# A nanobody against YbaB, one side chain at a time

Our target is YbaB, a nucleoid-associated protein from Actinoplanes, and our binder is a nanobody of 123 residues.

Here is the target sequence: MASNTEPLLDPDAALDQVRAWQGEIDRMLARTRTMSLRMRELRVTASDPRHLVEVTINSSGALLDIRFGPRLPQYDPVHVARIVMATVQTARRQALRLTREIIDETVGPDSTAAREMIISTAESLGEPA

And here is the starting nanobody: QVQLQESGGGLVQAGGSLRLSCAASGQTSSIQEMGWFRQAPGKEREFVALITRSGRTTYYADSVQGRFTISRDNAETTVYLQMNSLKPEDTAVYYCAASRTYGTLKEDRADYWGQGTQVTVSS

The site spans two kinds of surface on the target. One is helical and includes R38, Q94, R97, L98, E101 and E105. The other is made of strands and loops, including L42 through S47, H51, E54 and R67. We number each chain sequentially, without an antibody numbering scheme.

Every structure and binding outcome we discuss comes from a model, and none has been measured. At each step, a script makes a substitution in the best design so far, which we call the baseline.

## CDR2 and the target's helices

We begin with T57R in the binder's CDR2, and the variant's predicted affinity stays about level with the baseline. The threonine only grazes the target's R97 and E101. Arginine forms a salt bridge with E101, but also brings its positive charge close to R97. Attraction and repulsion may roughly cancel, and the baseline stays as it is.

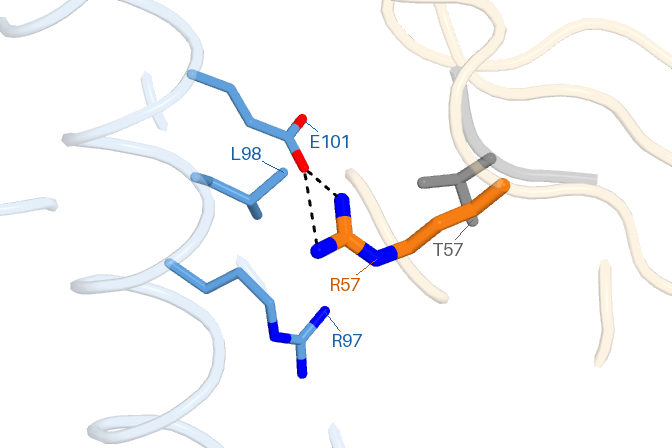
T57R beside target residues R97, L98 and E101, with the old side chain in gray, the new one in orange and the target's residues in blue. Throughout, dashed lines are the polar contacts of just the one model drawn; a bond that most other predictions lack is treated as absent in the text.

Engineered into the baseline, S54F is predicted to loosen binding drastically. The binder's serine donates a hydrogen bond to the target's E101, whereas the phenylalanine variant has no reliable placement on the target. We can infer that a large ring with no hydroxyl is a poor neighbor for that carboxylate. We keep the serine.

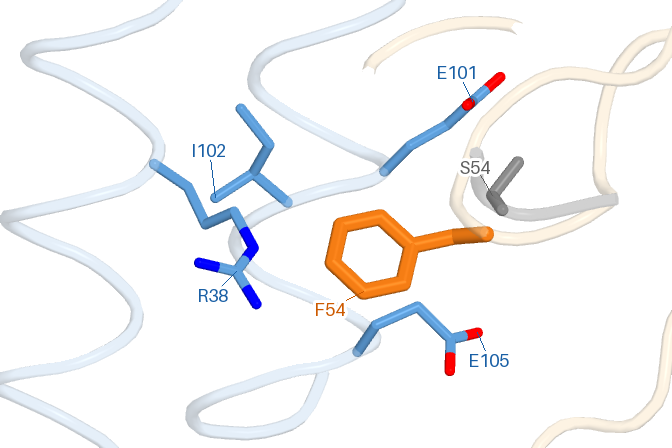
S54F with target residues R38, E101, I102 and E105.

## CDR3 along the target's loop and strands

For the binder carrying Y102V, the modeled association is disfavored relative to the baseline. This CDR3 tyrosine does two jobs: its backbone hydrogen-bonds to the backbone of the target's R43 and T45, and its side chain rests against L42 and L98. Valine keeps the backbone pairing and the L98 contact but loses L42. It seems too short to span this hydrophobic patch, so tyrosine stays.

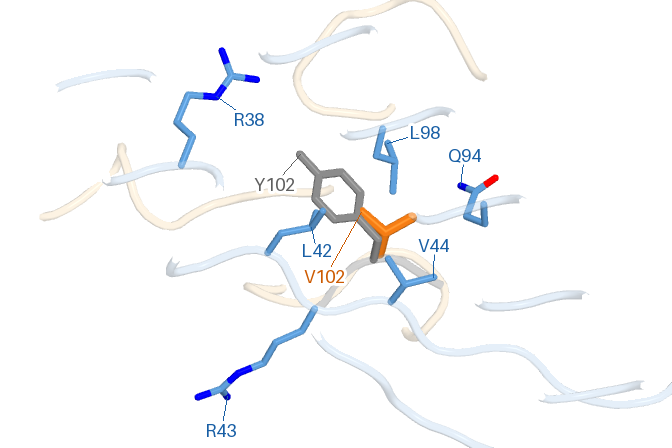
Y102V with target residues R38, L42, R43, V44, Q94 and L98.

With T101P, predicted binding weakens sharply. The binder's threonine lies against the target's R43 and V44, and with proline the model cannot settle on a complex. Proline restricts the backbone, which could disturb the pairing that the binder's Y102 makes next door. The substitution is dropped.

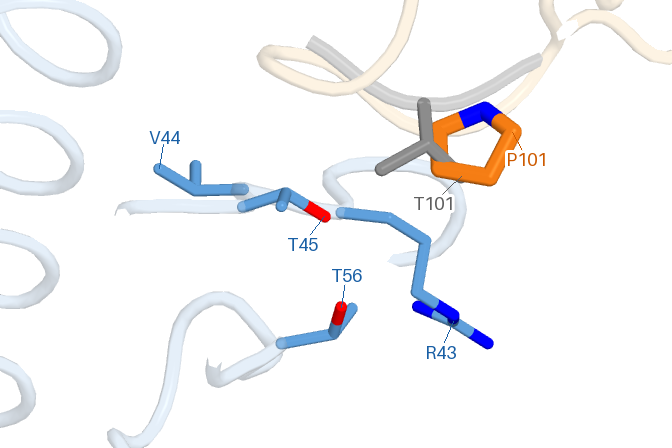
T101P, laid onto the earlier design's pose, with target residues R43, V44, T45 and T56.

When G103N is modeled, the complex is destabilized. The binder's glycine only brushes the target's T45, while asparagine hydrogen-bonds to the T45 backbone and to Q94. That sounds like a gain, but look further out. The binder's S54 loses its hydrogen bond to the target's E101, and the binder's E107 loses those to S47 and H51. Some packing appears elsewhere, but the binder's R100 also comes close to the target's like-charged R43. These shifts probably cost more than the new bonds repay, and we keep glycine.

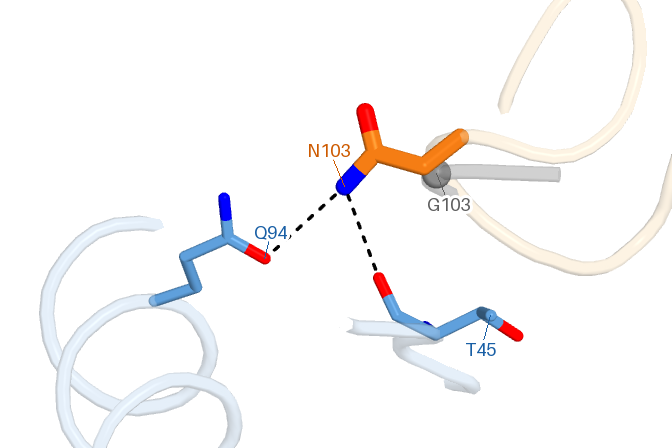
G103N with target residues T45 and Q94.

At the same position, the G103H variant's predicted affinity sinks far below the baseline. Glycine's slight contact with the target's T45 gives way to a complex that cannot be placed with confidence. There are no dependable new contacts to explain why, and histidine is set aside.

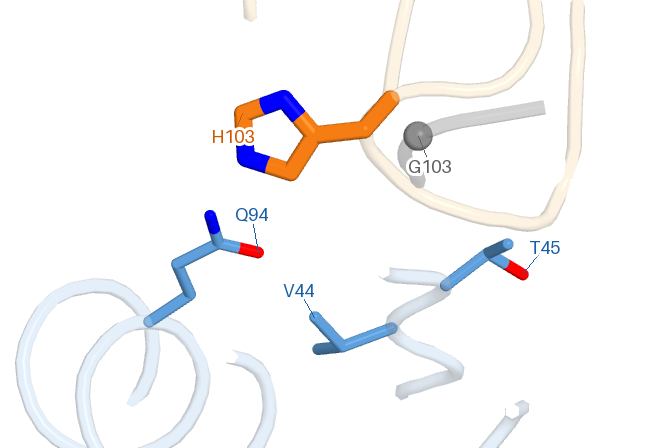
G103H with target residues V44, T45 and Q94.

Introduced into the baseline, R109G is expected to loosen binding severely. This CDR3 arginine forms a salt bridge with the target's E54 and lies against R67, despite their shared charge. Glycine can do neither, and the model finds no convincing arrangement. The arginine looks like an anchor on the target's strands, and it stays.

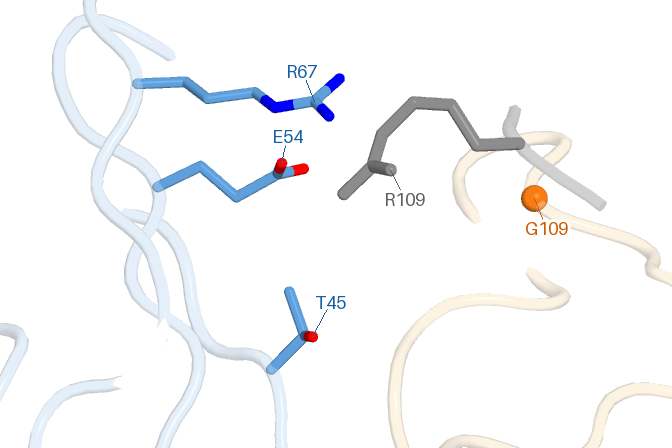
R109G with target residues T45, E54 and R67.

For the binder carrying G103E, association is strongly disfavored in the prediction. Again we trade glycine's light touch on the target's T45 for an uncertain complex. A carboxylate may be costly to shield from water here, though we have no contacts to confirm that. The baseline is unchanged.

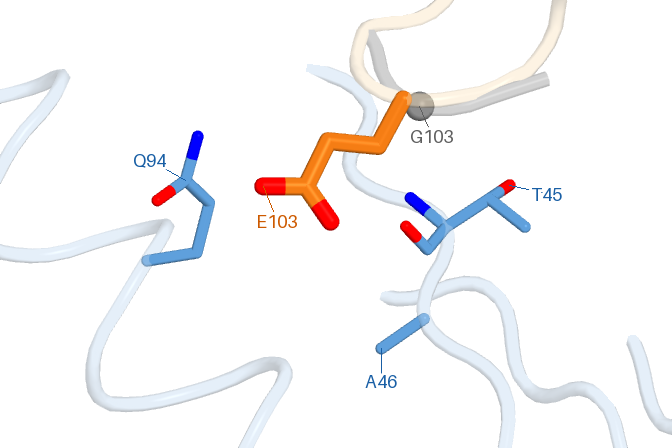
G103E, laid onto the earlier design's pose, with target residues T45, A46 and Q94.

With R109D, computed binding weakens dramatically. You might expect aspartate to welcome the target's R67, but it gives up the salt bridge to E54 and would put a negative charge near that glutamate. No trustworthy pose emerges. Taken with the glycine result, this suggests that the binder needs arginine's reach and positive charge, so we retain it.

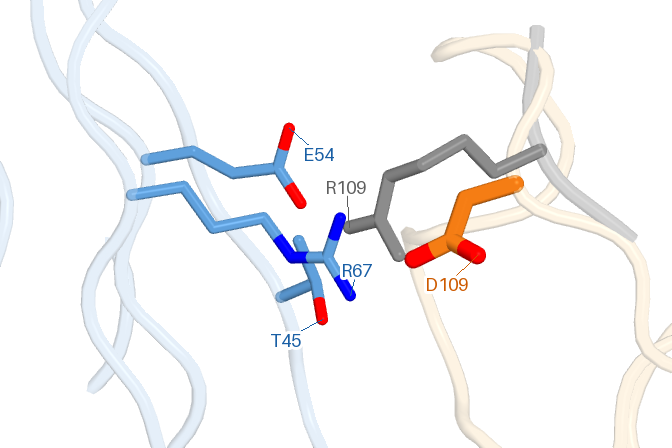
R109D, laid onto the earlier design's pose, with target residues T45, E54 and R67.

## Around the target's R38 and R43

When R53W is modeled in CDR2, the complex is stabilized. The binder's arginine sits near the target's R38, positive beside positive. Tryptophan removes that repulsion and packs against R38, I102 and E105. In CDR1, the backbones of the binder's T28, S29 and I31 now accept hydrogen bonds from R38. The binder's Y102 loses touch with the target's L42, and its E107 loses the bonds to S47 and H51, but the better setting for R38 apparently outweighs this. R53W enters the baseline.

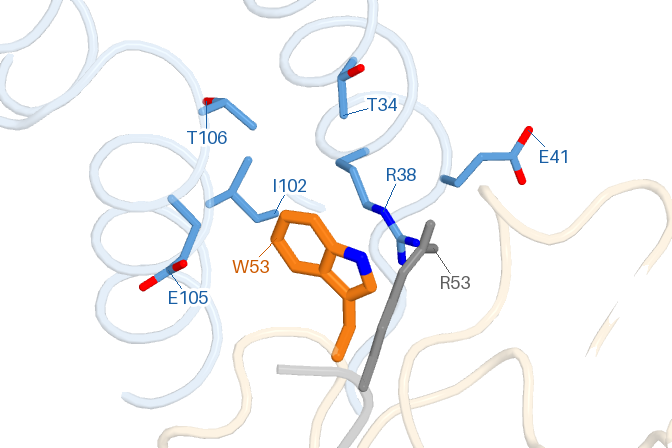
R53W with target residues T34, R38, E41, I102, E105 and T106.

The T101G variant's predicted affinity falls below this new baseline. The binder's threonine now rests on the target's R43, V44 and T45, while glycine hardly reaches R43. Lost packing is the likely cost, perhaps along with a floppier loop. Neither proline nor glycine stands in for this threonine, and we keep it.

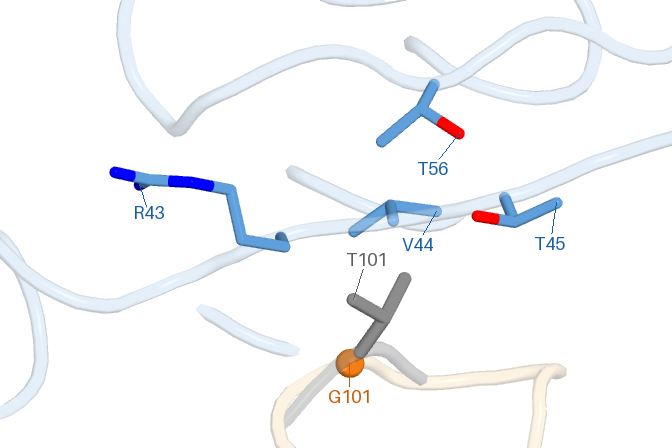
T101G with target residues R43, V44, T45 and T56.

Built into the baseline, I31Q loosens binding in the model. Either residue at this CDR1 position hydrogen-bonds to the target's R38 through its backbone, so the direct contact does not explain the result. Elsewhere, the binder's T28 loses its bond to R38, and its Y102 loses one to the target's R97. Isoleucine may help hold the loops in shape, and it remains.

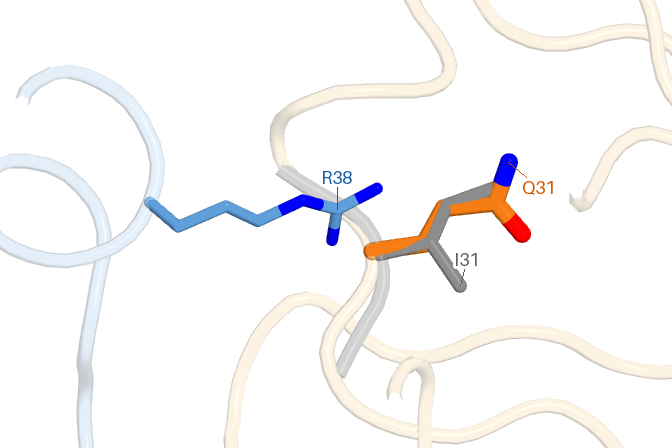
I31Q with target residue R38.

For the binder carrying T28I, the computed association is on par with the baseline. The hydrogen bond to the target's R38 comes from the binder's backbone and survives the swap, which probably explains why the side chain matters so little. With no clear gain, threonine stays.

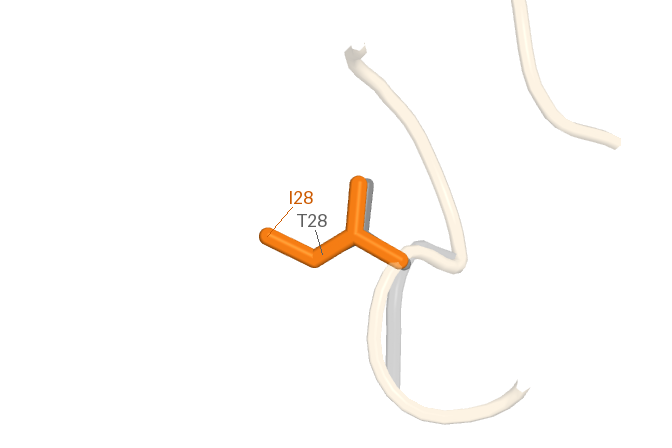
T28I, with no target residue close enough to be drawn.

## Around the target's L98 and E54

With G103W, predicted binding improves. Where the binder's glycine only skims the target's T45, tryptophan hydrogen-bonds to Q94 and packs against L98. The binder's W53 also picks up the target's T34 and T106, and its S54 picks up E105, while the binder's T28, Q32 and T101 each give up a contact.

So lack of room seems an unlikely explanation for the asparagine, histidine and glutamate results. Asparagine reaches Q94 too, but tryptophan combines that bond with a broad nonpolar face for L98, which plausibly makes the difference. G103W joins R53W in the baseline.

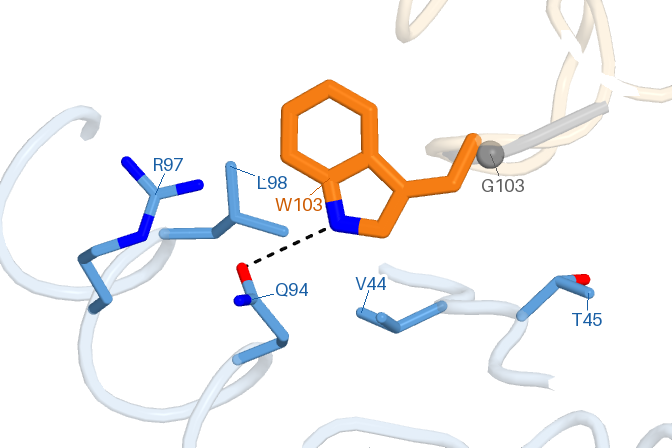
G103W with target residues V44, T45, Q94, R97 and L98.

When Y102R is modeled, the complex is greatly destabilized. In this baseline, the binder's tyrosine packs against the target's V44 and L98 while pairing with the backbone of R43 and T45. The arginine variant has no dependable pose. A charged side chain presumably suits this hydrophobic patch poorly, and we discard it.

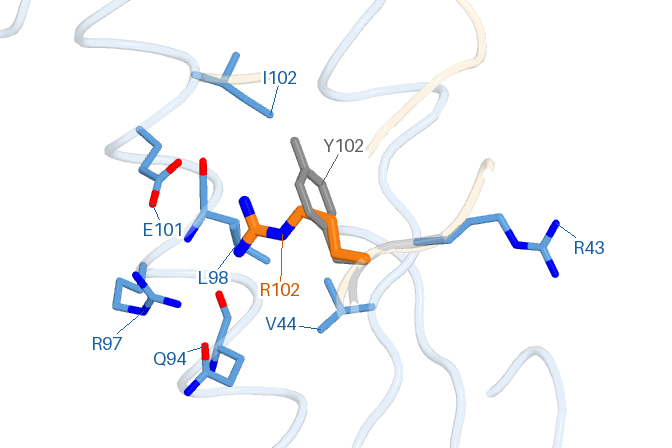
Y102R, laid onto the earlier design's pose, with target residues R43, V44, Q94, R97, L98, E101 and I102.

The E107L variant's predicted affinity rises above the baseline. The binder's glutamate hydrogen-bonds to the target's H51, but sits close to the negatively charged E54. Leucine gives up that bond and packs against S47 and E54. As at binder position 53, exchanging a like-charge encounter for neutral packing appears to pay. We carry E107L forward.

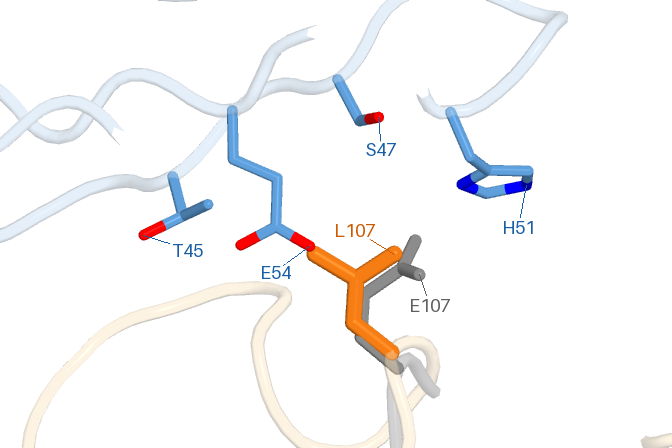
E107L with target residues T45, S47, H51 and E54.

Engineered into that baseline, Y102W is predicted to loosen binding greatly. Tryptophan keeps the tyrosine's backbone pairing and its packing on the target's L42, V44 and L98, and even adds E101. But CDR2 shifts: the binder's W53 trades the target's T34 for I102, its R56 loses a hydrogen bond to the D104 backbone, and its T57 loses one to R97. The larger ring may be nudging CDR2 out of place. Tyrosine seems to have the size and character this spot needs, and it stays.

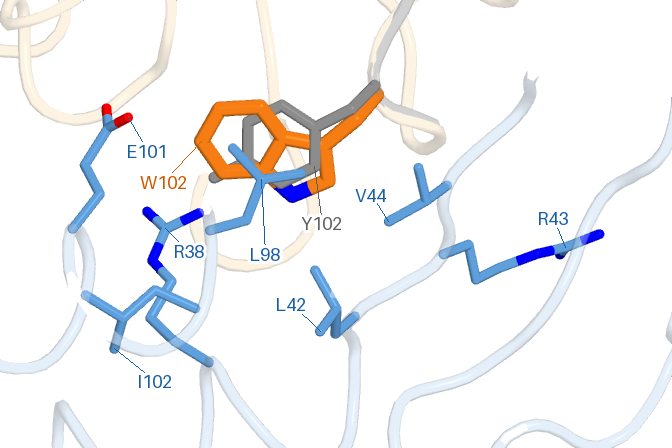
Y102W with target residues R38, L42, R43, V44, L98, E101 and I102.

For the binder carrying T52Y, the modeled association is heavily disfavored relative to the baseline. This CDR2 threonine hydrogen-bonds to the target's E101, whereas tyrosine packs against L98 instead. The binder's W103 loses both L98 and its bond to Q94, and the binder's S54 loses E105, although W53 gains the target's I102. The new ring seems to compete with W103 for the same leucine. We keep threonine.

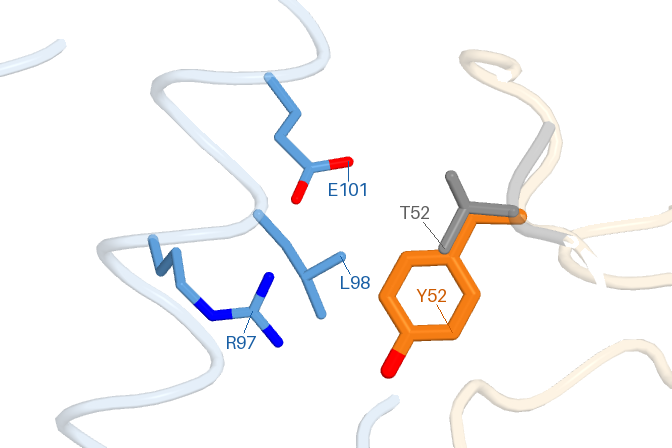
T52Y with target residues R97, L98 and E101.

## The whole interface

The best design overall carries R53W, G103W and E107L. It is predicted to bind far better than the starting nanobody, and its interface is modeled with confidence.

Here is its sequence: QVQLQESGGGLVQAGGSLRLSCAASGQTSSIQEMGWFRQAPGKEREFVALITWSGRTTYYADSVQGRFTISRDNAETTVYLQMNSLKPEDTAVYYCAASRTYWTLKLDRADYWGQGTQVTVSS

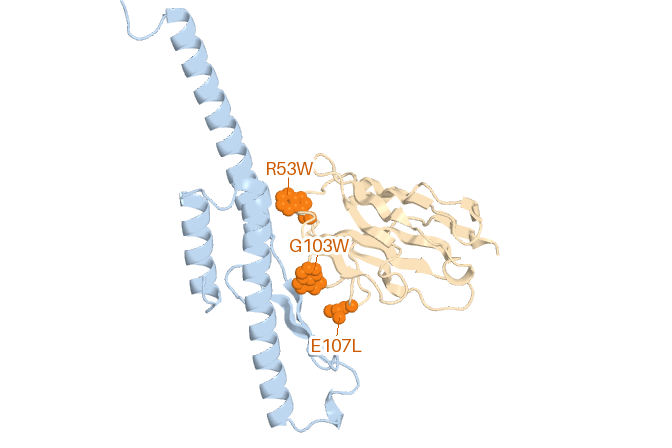
The whole final complex, with the target in pale blue, the binder in pale orange and the side chains that differ from the start as orange spheres.

So what does this target want? Along its R43 to T45 stretch, the predictions favor backbone pairing with CDR3, supported by threonine at binder position 101. They favor tyrosine at binder position 102 to cover the target's L42, V44 and L98, and tryptophan at 103 to reach both Q94 and L98. On the strands, they favor arginine at binder position 109 for the salt bridge to the target's E54, with a neutral leucine at 107.

On the helices, the predictions favor tryptophan at binder position 53 against the target's R38, with the CDR1 backbone accepting hydrogen bonds from that arginine and isoleucine retained at binder position 31. Small hydroxyl side chains at binder positions 52 and 54 suit the target's E101, while positions 28 and 57 tolerate the swaps tried.

The predictions argue against a positive charge at binder position 53, a negative one at 107 or 109, bulky rings at 52 or 54, proline or glycine at 101, and small polar or acidic replacements at 103. Above all, they favor substitutions whose new contacts fit with the rest of the interface, since a local gain can come with a larger loss elsewhere.